Target, a carrier domain-containing protein from Gammaproteobacteria: MTISSTTKEFILSCLEKVGVDNRKLAAIAQGADIYGPEGLLDSIHLVGFIAEMGEWMEARTEVSGSFFDILDGDLFENFKNINQIESLLSRRFSDVSFSS

Starting minibinder: MPKRLSKKEQKEFKERVKSYLSSAANLFRQYVEKNPGDEEAAIFFGIFMILLAVKLIIRLIARYAPDNPQQGIDLTKEAVKEFLAQ

Backbone model:
Amino acid sequence: MTISSTTKEFILSCLEKVGVDNRKLAAIAQGADIYGPEGLLDSIHLVGFIAEMGEWMEARTEVSGSFFDILDGDLFENFKNINQIESLLSRRFSDVSFSS
Amino acid sequence: MPKRLSKKEQKEFKERVKSYLSSAANLFRQYVEKNPGDEEAAIFFGIFMILLAVKLIIRLIARYAPDNPQQGIDLTKEAVKEFLAQ
């Protein structure tokens, strides 16, 4: 089976669902800041994005615990760009596939 | 009369809500510990955590009680009361 959904594709899908337009999605895919002084999302969009990711992950039966449990006090730094989010997810969900 | 969640589902729902609240409180504590003395940033982070928890709870209500959101709201109130009584 050639399911090619990657962690980055998952992240971008969540951003799309919260209304991030295609121009911003393309920039984020290339490493542009998501949140922070030069970030493309405001705080409202960031909250929605994190909630979207959390709902998806908690809806899967193989993910135990709360999505909140993987976040820490460096939340804004961890959500600065797509590579930082990928790193966070990889550290906390090493056994979870974002593709099926 | 709208369908009620089973006793097991009600327990699961309330435990999940309490888990969201506990995690938000823990994240707030971690943030304050890493950013001592910055009360304005701490207030902003706390508001952010509350908004995130609320959004997740709203989605949880839709998942558990799509045809009876009032029961989801009532169970949330119970869970919040239980959490705050700890």
């Amino acid at each position: 089976m050639t399911i090619s959904s990657t962690t980055k594709e998952f992240i971008l899908s969540c951003l799309e669902k919260v209304g991030v337009d295609n121009r911003k999605l393309a920039a984020i895919a290339q490493g542009a800041d998501i949140y922070g002084p030069e970030g493309l999302l405001d705080s409202i969009h960031l909250v929605g994005f994190i909630a979207e990711m959390g709902e998806w992950m908690e809806a899967r039966t193989e993910v135990s615990g709360s999505f909140f449990d993987i976040l820490d006090g460096d939340l804004f730094e961890n959500f600065k760009n797509i590579n930082q989010i990928e790193s966070l997810l990889s550290r906390r969900f090493s056994d979870v596939s974002f593709s099926s | 009369m709208p369908k009620r969640l089973s006793k097991k589902e009600q327990k699961e729902f309330k435990e999940r809500v309490k888990s969201y609240l506990s995690s938000a409180a823990n994240l707030f504590r971690q943030y304050v510990e890493k950013n001592p003395g910055d009360e304005e940033a701490a207030i902003f982070f706390g508001i952010f955590m509350i908004l995130l928890a609320v959004k997740l709870i709203i989605r949880l209500i839709a998942r558990y009680a799509p045809d009876n959101p009032q029961q989801g709201i009532d169970l949330t109130k119970e869970a919040v009361k239980e959490f705050l009584a700890q």

All structures and outcomes here were computed: a prediction, not an assay, decided how each swap fared.

Round 1 tried S19Y, which made no appreciable difference to predicted complex formation. Ser19, on the binder's first helix, had only grazed the target's Ser66. Tyrosine reached further, lying against target Gly65 and Phe68 and hydrogen bonding to the Gly65 backbone. The added contacts brought no clear advantage, and the starting design remained the running best.

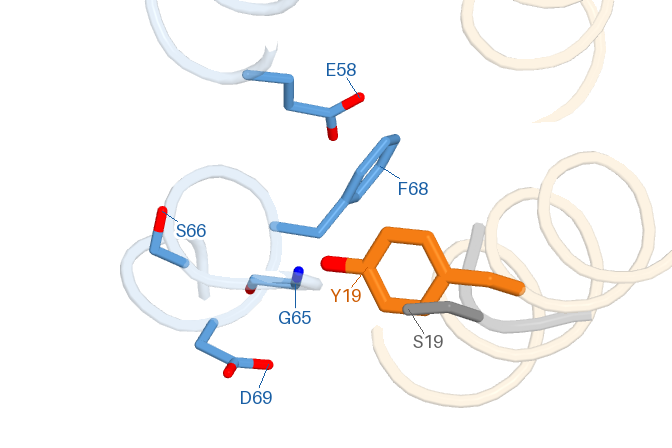
S19Y near target Gly65, Ser66 and Phe68, with the old side chain in gray, the new one in orange and target residues in blue. The close-ups each come from a single predicted structure, whose polar contacts are dashed; the text counts only contacts that most of the models share.

Following L52Q in round 2, the complex was predicted to be less stable. Leu52, on the binder's second helix, had rested on a nonpolar patch formed by target Val47, Ile50, Ala51 and Phe68. The variant could not be placed reliably and was dropped. Burying a polar amide among side chains that offer no hydrogen bonds was the likely cost.

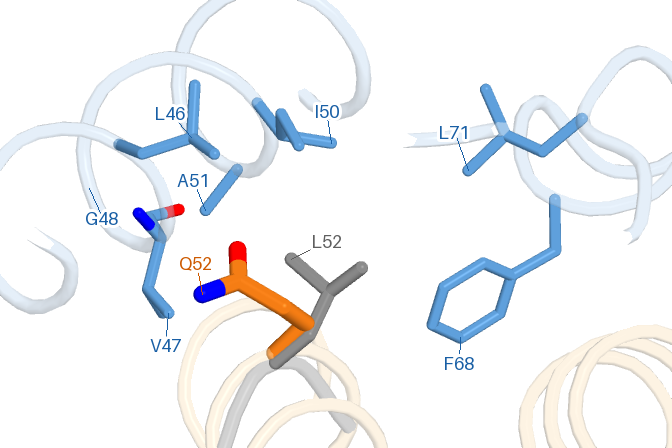
L52Q laid onto the earlier design's pose, beside target Val47, Ile50, Ala51 and Phe68.

For the binder carrying R16K in round 3, predicted association was on par with the running best. Arg16, on the first helix, had formed a salt bridge with target Glu58, whereas lysine kept the charge but found no lasting partner. That bridge therefore seemed to contribute little, though arginine stayed.

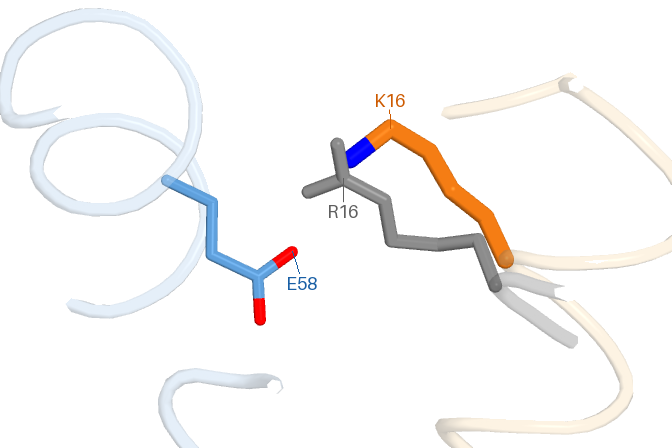
R16K beside target Glu58.

In round 4, F48V meant a loss for predicted complex formation. From the binder's second helix, Phe48 had spanned target Leu46, Val47, Ile50, Leu75 and Phe76. With valine, no dependable binding pose emerged. Valine is also hydrophobic, but it was probably too short to cover the surface that the ring had covered, and Phe48 was retained.

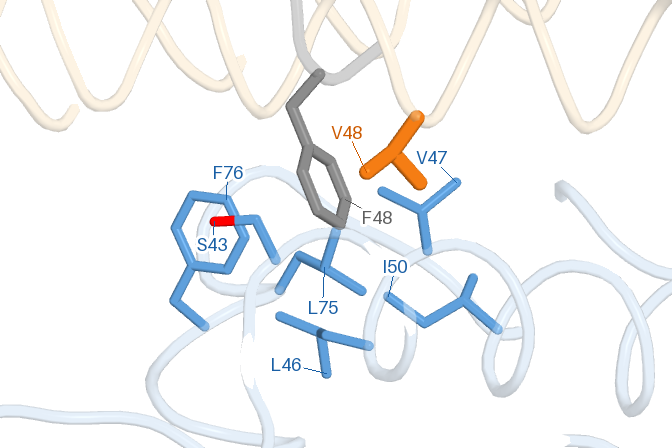
F48V among target Leu46, Val47, Ile50, Leu75 and Phe76.

After A62Q in round 5, the modelled complex was about equally stable. Neither residue at this second-helix position engaged the target consistently. Elsewhere, binder Leu51 lost its contact with target Val47 at no evident cost. The swap was not carried forward.

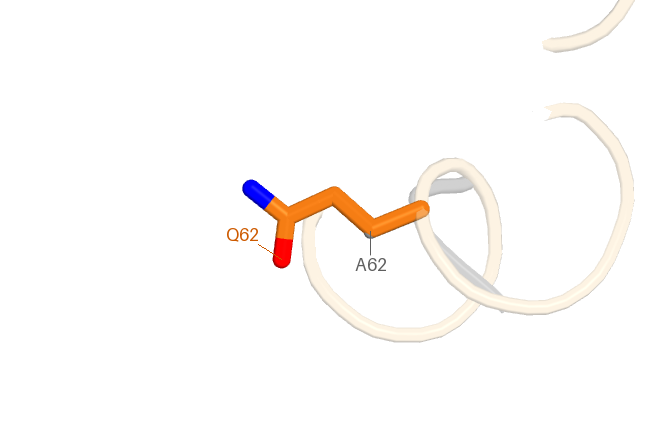
A62Q, with no target residue close enough to be drawn.

With Y20V in round 6, predicted association was strongly disfavored relative to the running best. Tyr20, on the binder's first helix, had hydrogen bonded to target Glu58 while leaning on both Glu58 and Phe68. The valine variant had no trustworthy pose and was set aside. It lacked both the ring and the hydroxyl, so either loss, or both, could have been responsible.

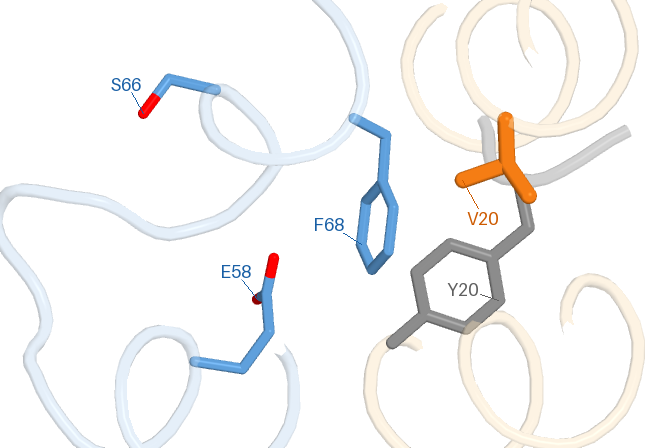
Y20V near target Glu58, Ser66 and Phe68.

Round 7 brought K34R, with little consequence for predicted binding. Lys34, on the first helix, had formed a salt bridge with target Asp74. Arginine bridged to both Asp72 and Asp74 and also touched Gly73 in the same target loop. Either positive side chain appeared to suit this acidic stretch, and the running best kept its lysine.

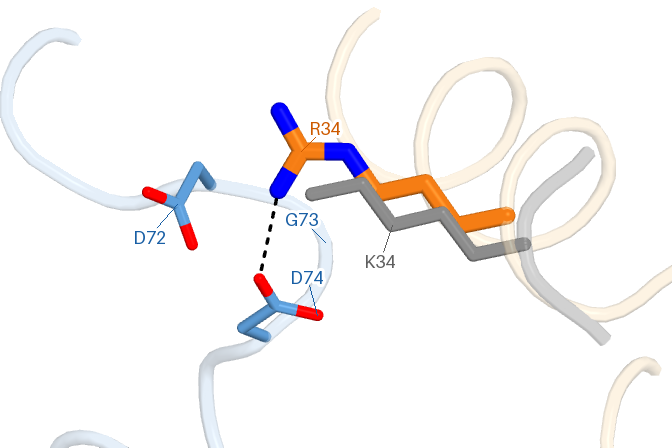
K34R beside target Asp72, Gly73 and Asp74.

Following Q30Y in round 8, the complex was predicted to be far less stable. Gln30, on the binder's first helix, had hydrogen bonded to the backbone of target Gly73. The variant's placement was uncertain, but a bulky, rigid ring plausibly could not reproduce that bond and may have crowded the loop. Glutamine stayed.

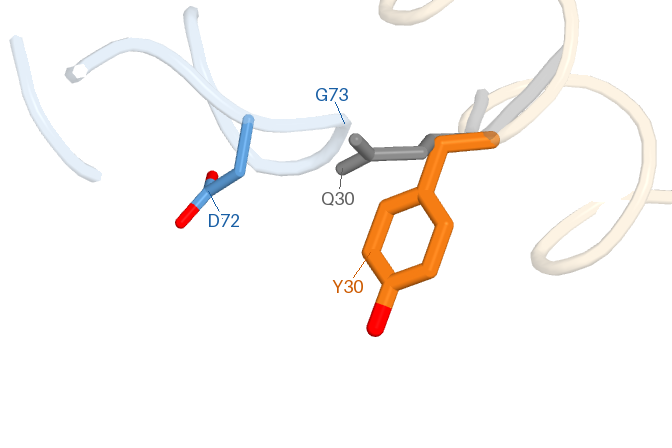
Q30Y laid onto the earlier design's pose, next to target Asp72 and Gly73.

For the binder carrying L27V in round 9, predicted association was favored over the running best. Leu27, on the first helix, had touched target Phe68, Leu71 and Asp72. Valine kept the latter two, while binder Ala24 and Met49 came into contact with target Phe68. The shorter side chain may have let its neighbors settle around that ring. This variant became the running best.

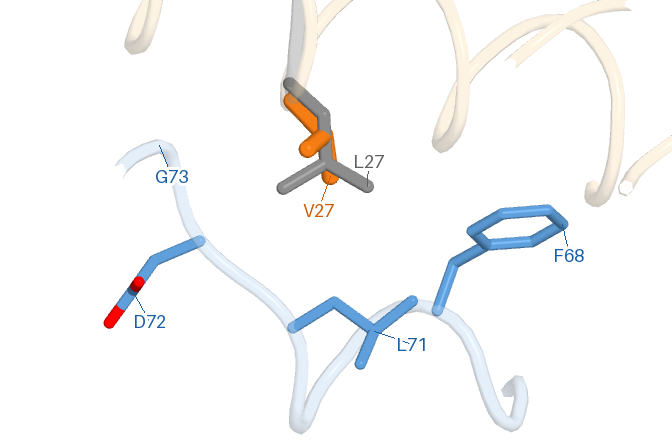
L27V near target Phe68, Leu71 and Asp72.

Round 10 added M49L, which left predicted complex formation essentially unchanged. Methionine and leucine both reached from the binder's second helix to target Phe68, suggesting that either hydrophobic side chain could serve. Met49 was kept.

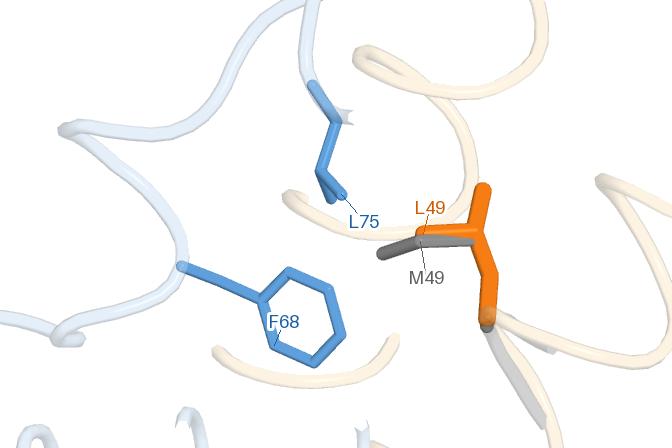
M49L beside target Phe68 and Leu75.

After K55A in round 11, the modelled complex was far more stable. Lys55, on the binder's second helix, had lain across target Val47, Gly48 and Ala51, while alanine only brushed Val47 and Ala51. The lysine had made no salt bridge there, so the gain plausibly came from taking a long, positively charged side chain off a nonpolar surface. The running best now carried L27V+K55A.

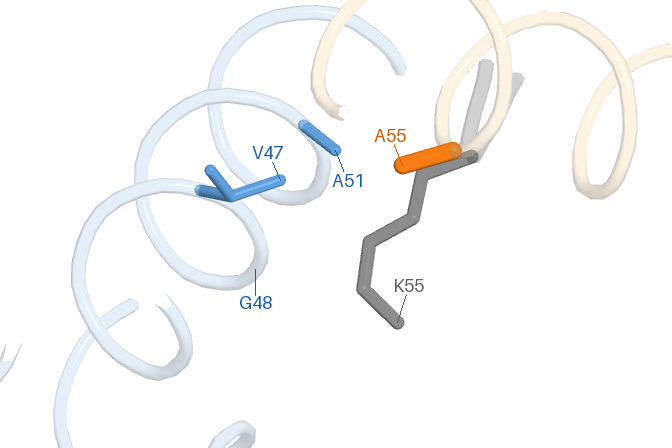
K55A opposite target Val47, Gly48 and Ala51.

With S19Y tried again in round 12, predicted association matched that of the running best. In place of the serine's faint contact with target Ser66, tyrosine rested on target Phe68, this time without the backbone hydrogen bond. As in round 1, extra contact from this position seemed to add little, and Ser19 remained.

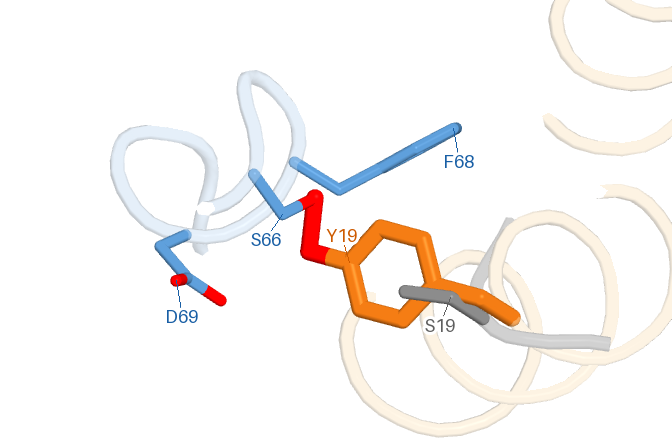
S19Y near target Ser66, Phe68 and Asp69.

In round 13, A55E made no real difference to predicted complex formation. Glutamate lay more fully against target Val47 and Ala51 than alanine had, and binder Arg59 lost its packing against target Glu52. Since a larger, charged residue was tolerated, lysine's drawback was perhaps its extra reach or its positive charge, one helical turn from binder Arg59. Alanine was retained.

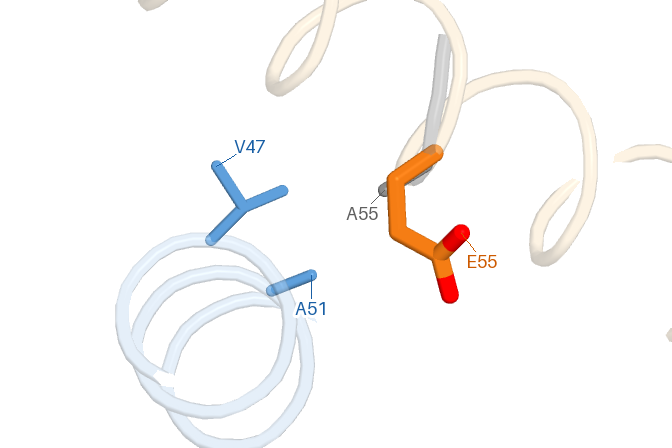
A55E opposite target Val47 and Ala51.

Following S23M in round 14, the complex was predicted to be more stable. Ser23, on the binder's first helix, had touched target Phe68, and methionine extended that contact to target Leu71. Binder Arg63 also gained a salt bridge with target Glu58, while binder Met49 and Leu52 drew away from target Phe68, and binder Tyr31 from target Gly73. A flexible nonpolar chain probably suited this patch better than a small hydroxyl, though the wider rearrangement may have contributed. S23M joined the running best.

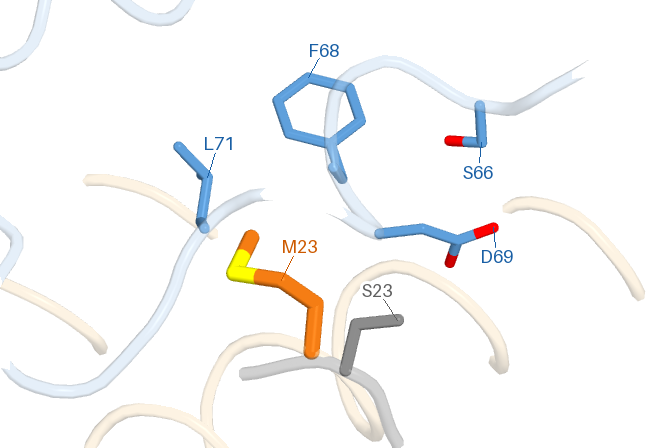
S23M near target Ser66, Phe68, Asp69 and Leu71.

For the binder carrying A55Q in round 15, predicted association was level with the running best. Like glutamate, glutamine made fuller contact with target Val47 and Ala51 without a clear benefit. This supported the reading that removing lysine had mattered more than being small. Ala55 stayed.

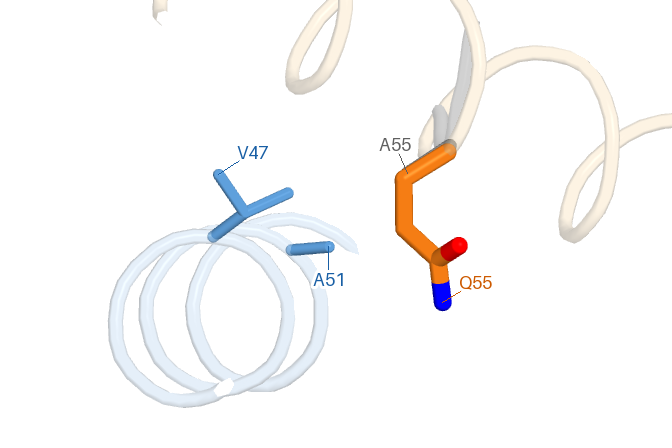
A55Q opposite target Val47 and Ala51.

Round 16 tried L56Y, and the consequence for predicted complex formation was a large loss. Leu56, on the binder's second helix, had sat against target Ala51 and Phe68. Tyrosine kept Ala51 but exchanged Phe68 for target Gly54 and Phe67, and it hydrogen bonded to the backbone of target Ile50. The larger ring may have disturbed a close fit by more than the new bond could repay. The swap was discarded.

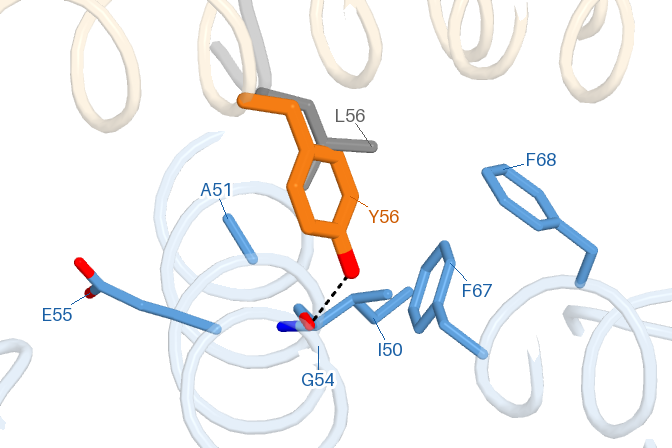
L56Y among target Ile50, Ala51, Gly54, Phe67 and Phe68.

After R29K in round 17, the modelled complex was about as stable as before. Neither side chain at this first-helix position made lasting contact with the target, and the charge was conserved. The running best was unchanged.

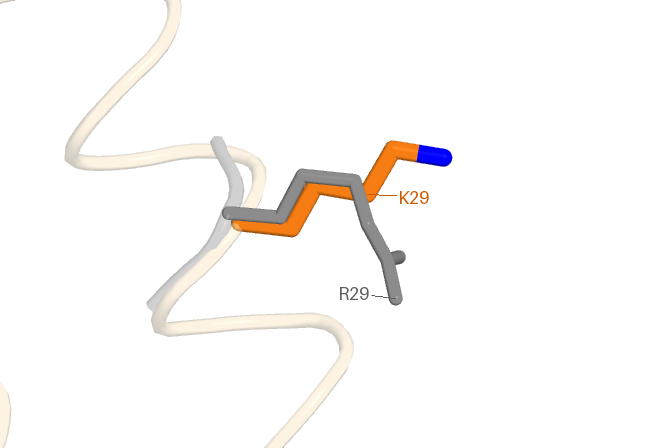
R29K, with no target residue near enough to be drawn.

With L51N in round 18, predicted association was on par with the running best. Leucine and asparagine both touched target Val47 from the binder's second helix. Unlike neighboring position 52, this site accepted an amide, probably because it lay nearer the edge of the nonpolar patch. Leu51 was kept.

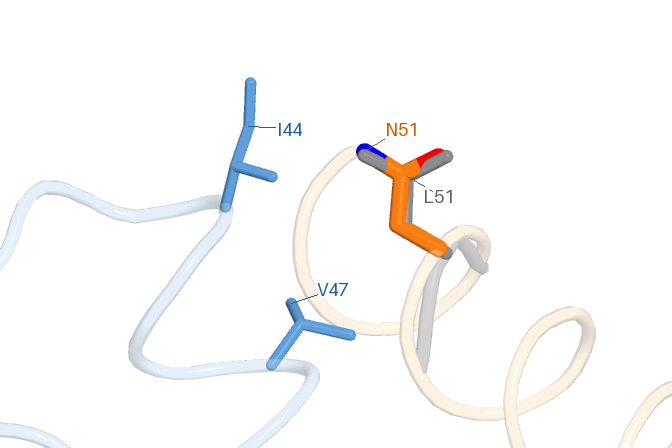
L51N near target Ile44 and Val47.

The best design overall came from round 14 and carried S23M+L27V+K55A. It was predicted to bind far better than the start, and its interface was modelled with confidence.

Final sequence: MPKRLSKKEQKEFKERVKSYLSMAANVFRQYVEKNPGDEEAAIFFGIFMILLAVALIIRLIARYAPDNPQQGIDLTKEAVKEFLAQ

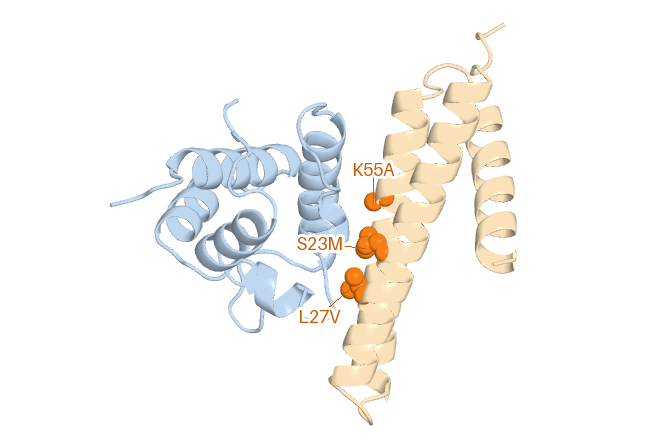
The final complex, with the target in pale blue, the binder in pale orange and the side chains changed by S23M+L27V+K55A as orange spheres.

Overall, the predictions favored a hydrophobic binder face over the target's Val47, Ile50, Ala51, Phe68, Leu71, Leu75 and Phe76. On the binder's second helix, that meant a large aromatic ring at 48 and leucines at 52 and 56, with alanine, glutamate or glutamine all acceptable at 55. On the first helix, it meant tyrosine at 20, methionine at 23 and a compact valine at 27, with Gln30 hydrogen bonding to the target's loop backbone. Binder Phe44 and Phe45 also covered target Phe76 but were never varied.

Around that face, binder Arg16, Lys34, Arg59 and Arg63 paired with the target's acidic residues, although losing the bridge at 16 or adding one at 34 changed little. Binder positions 19, 29, 49, 51 and 62 tolerated the swaps tried. The predictions favored avoiding valine in place of the aromatics at 20 and 48, a polar amide at 52, a bulky tyrosine at 30 or 56, and lysine at 55.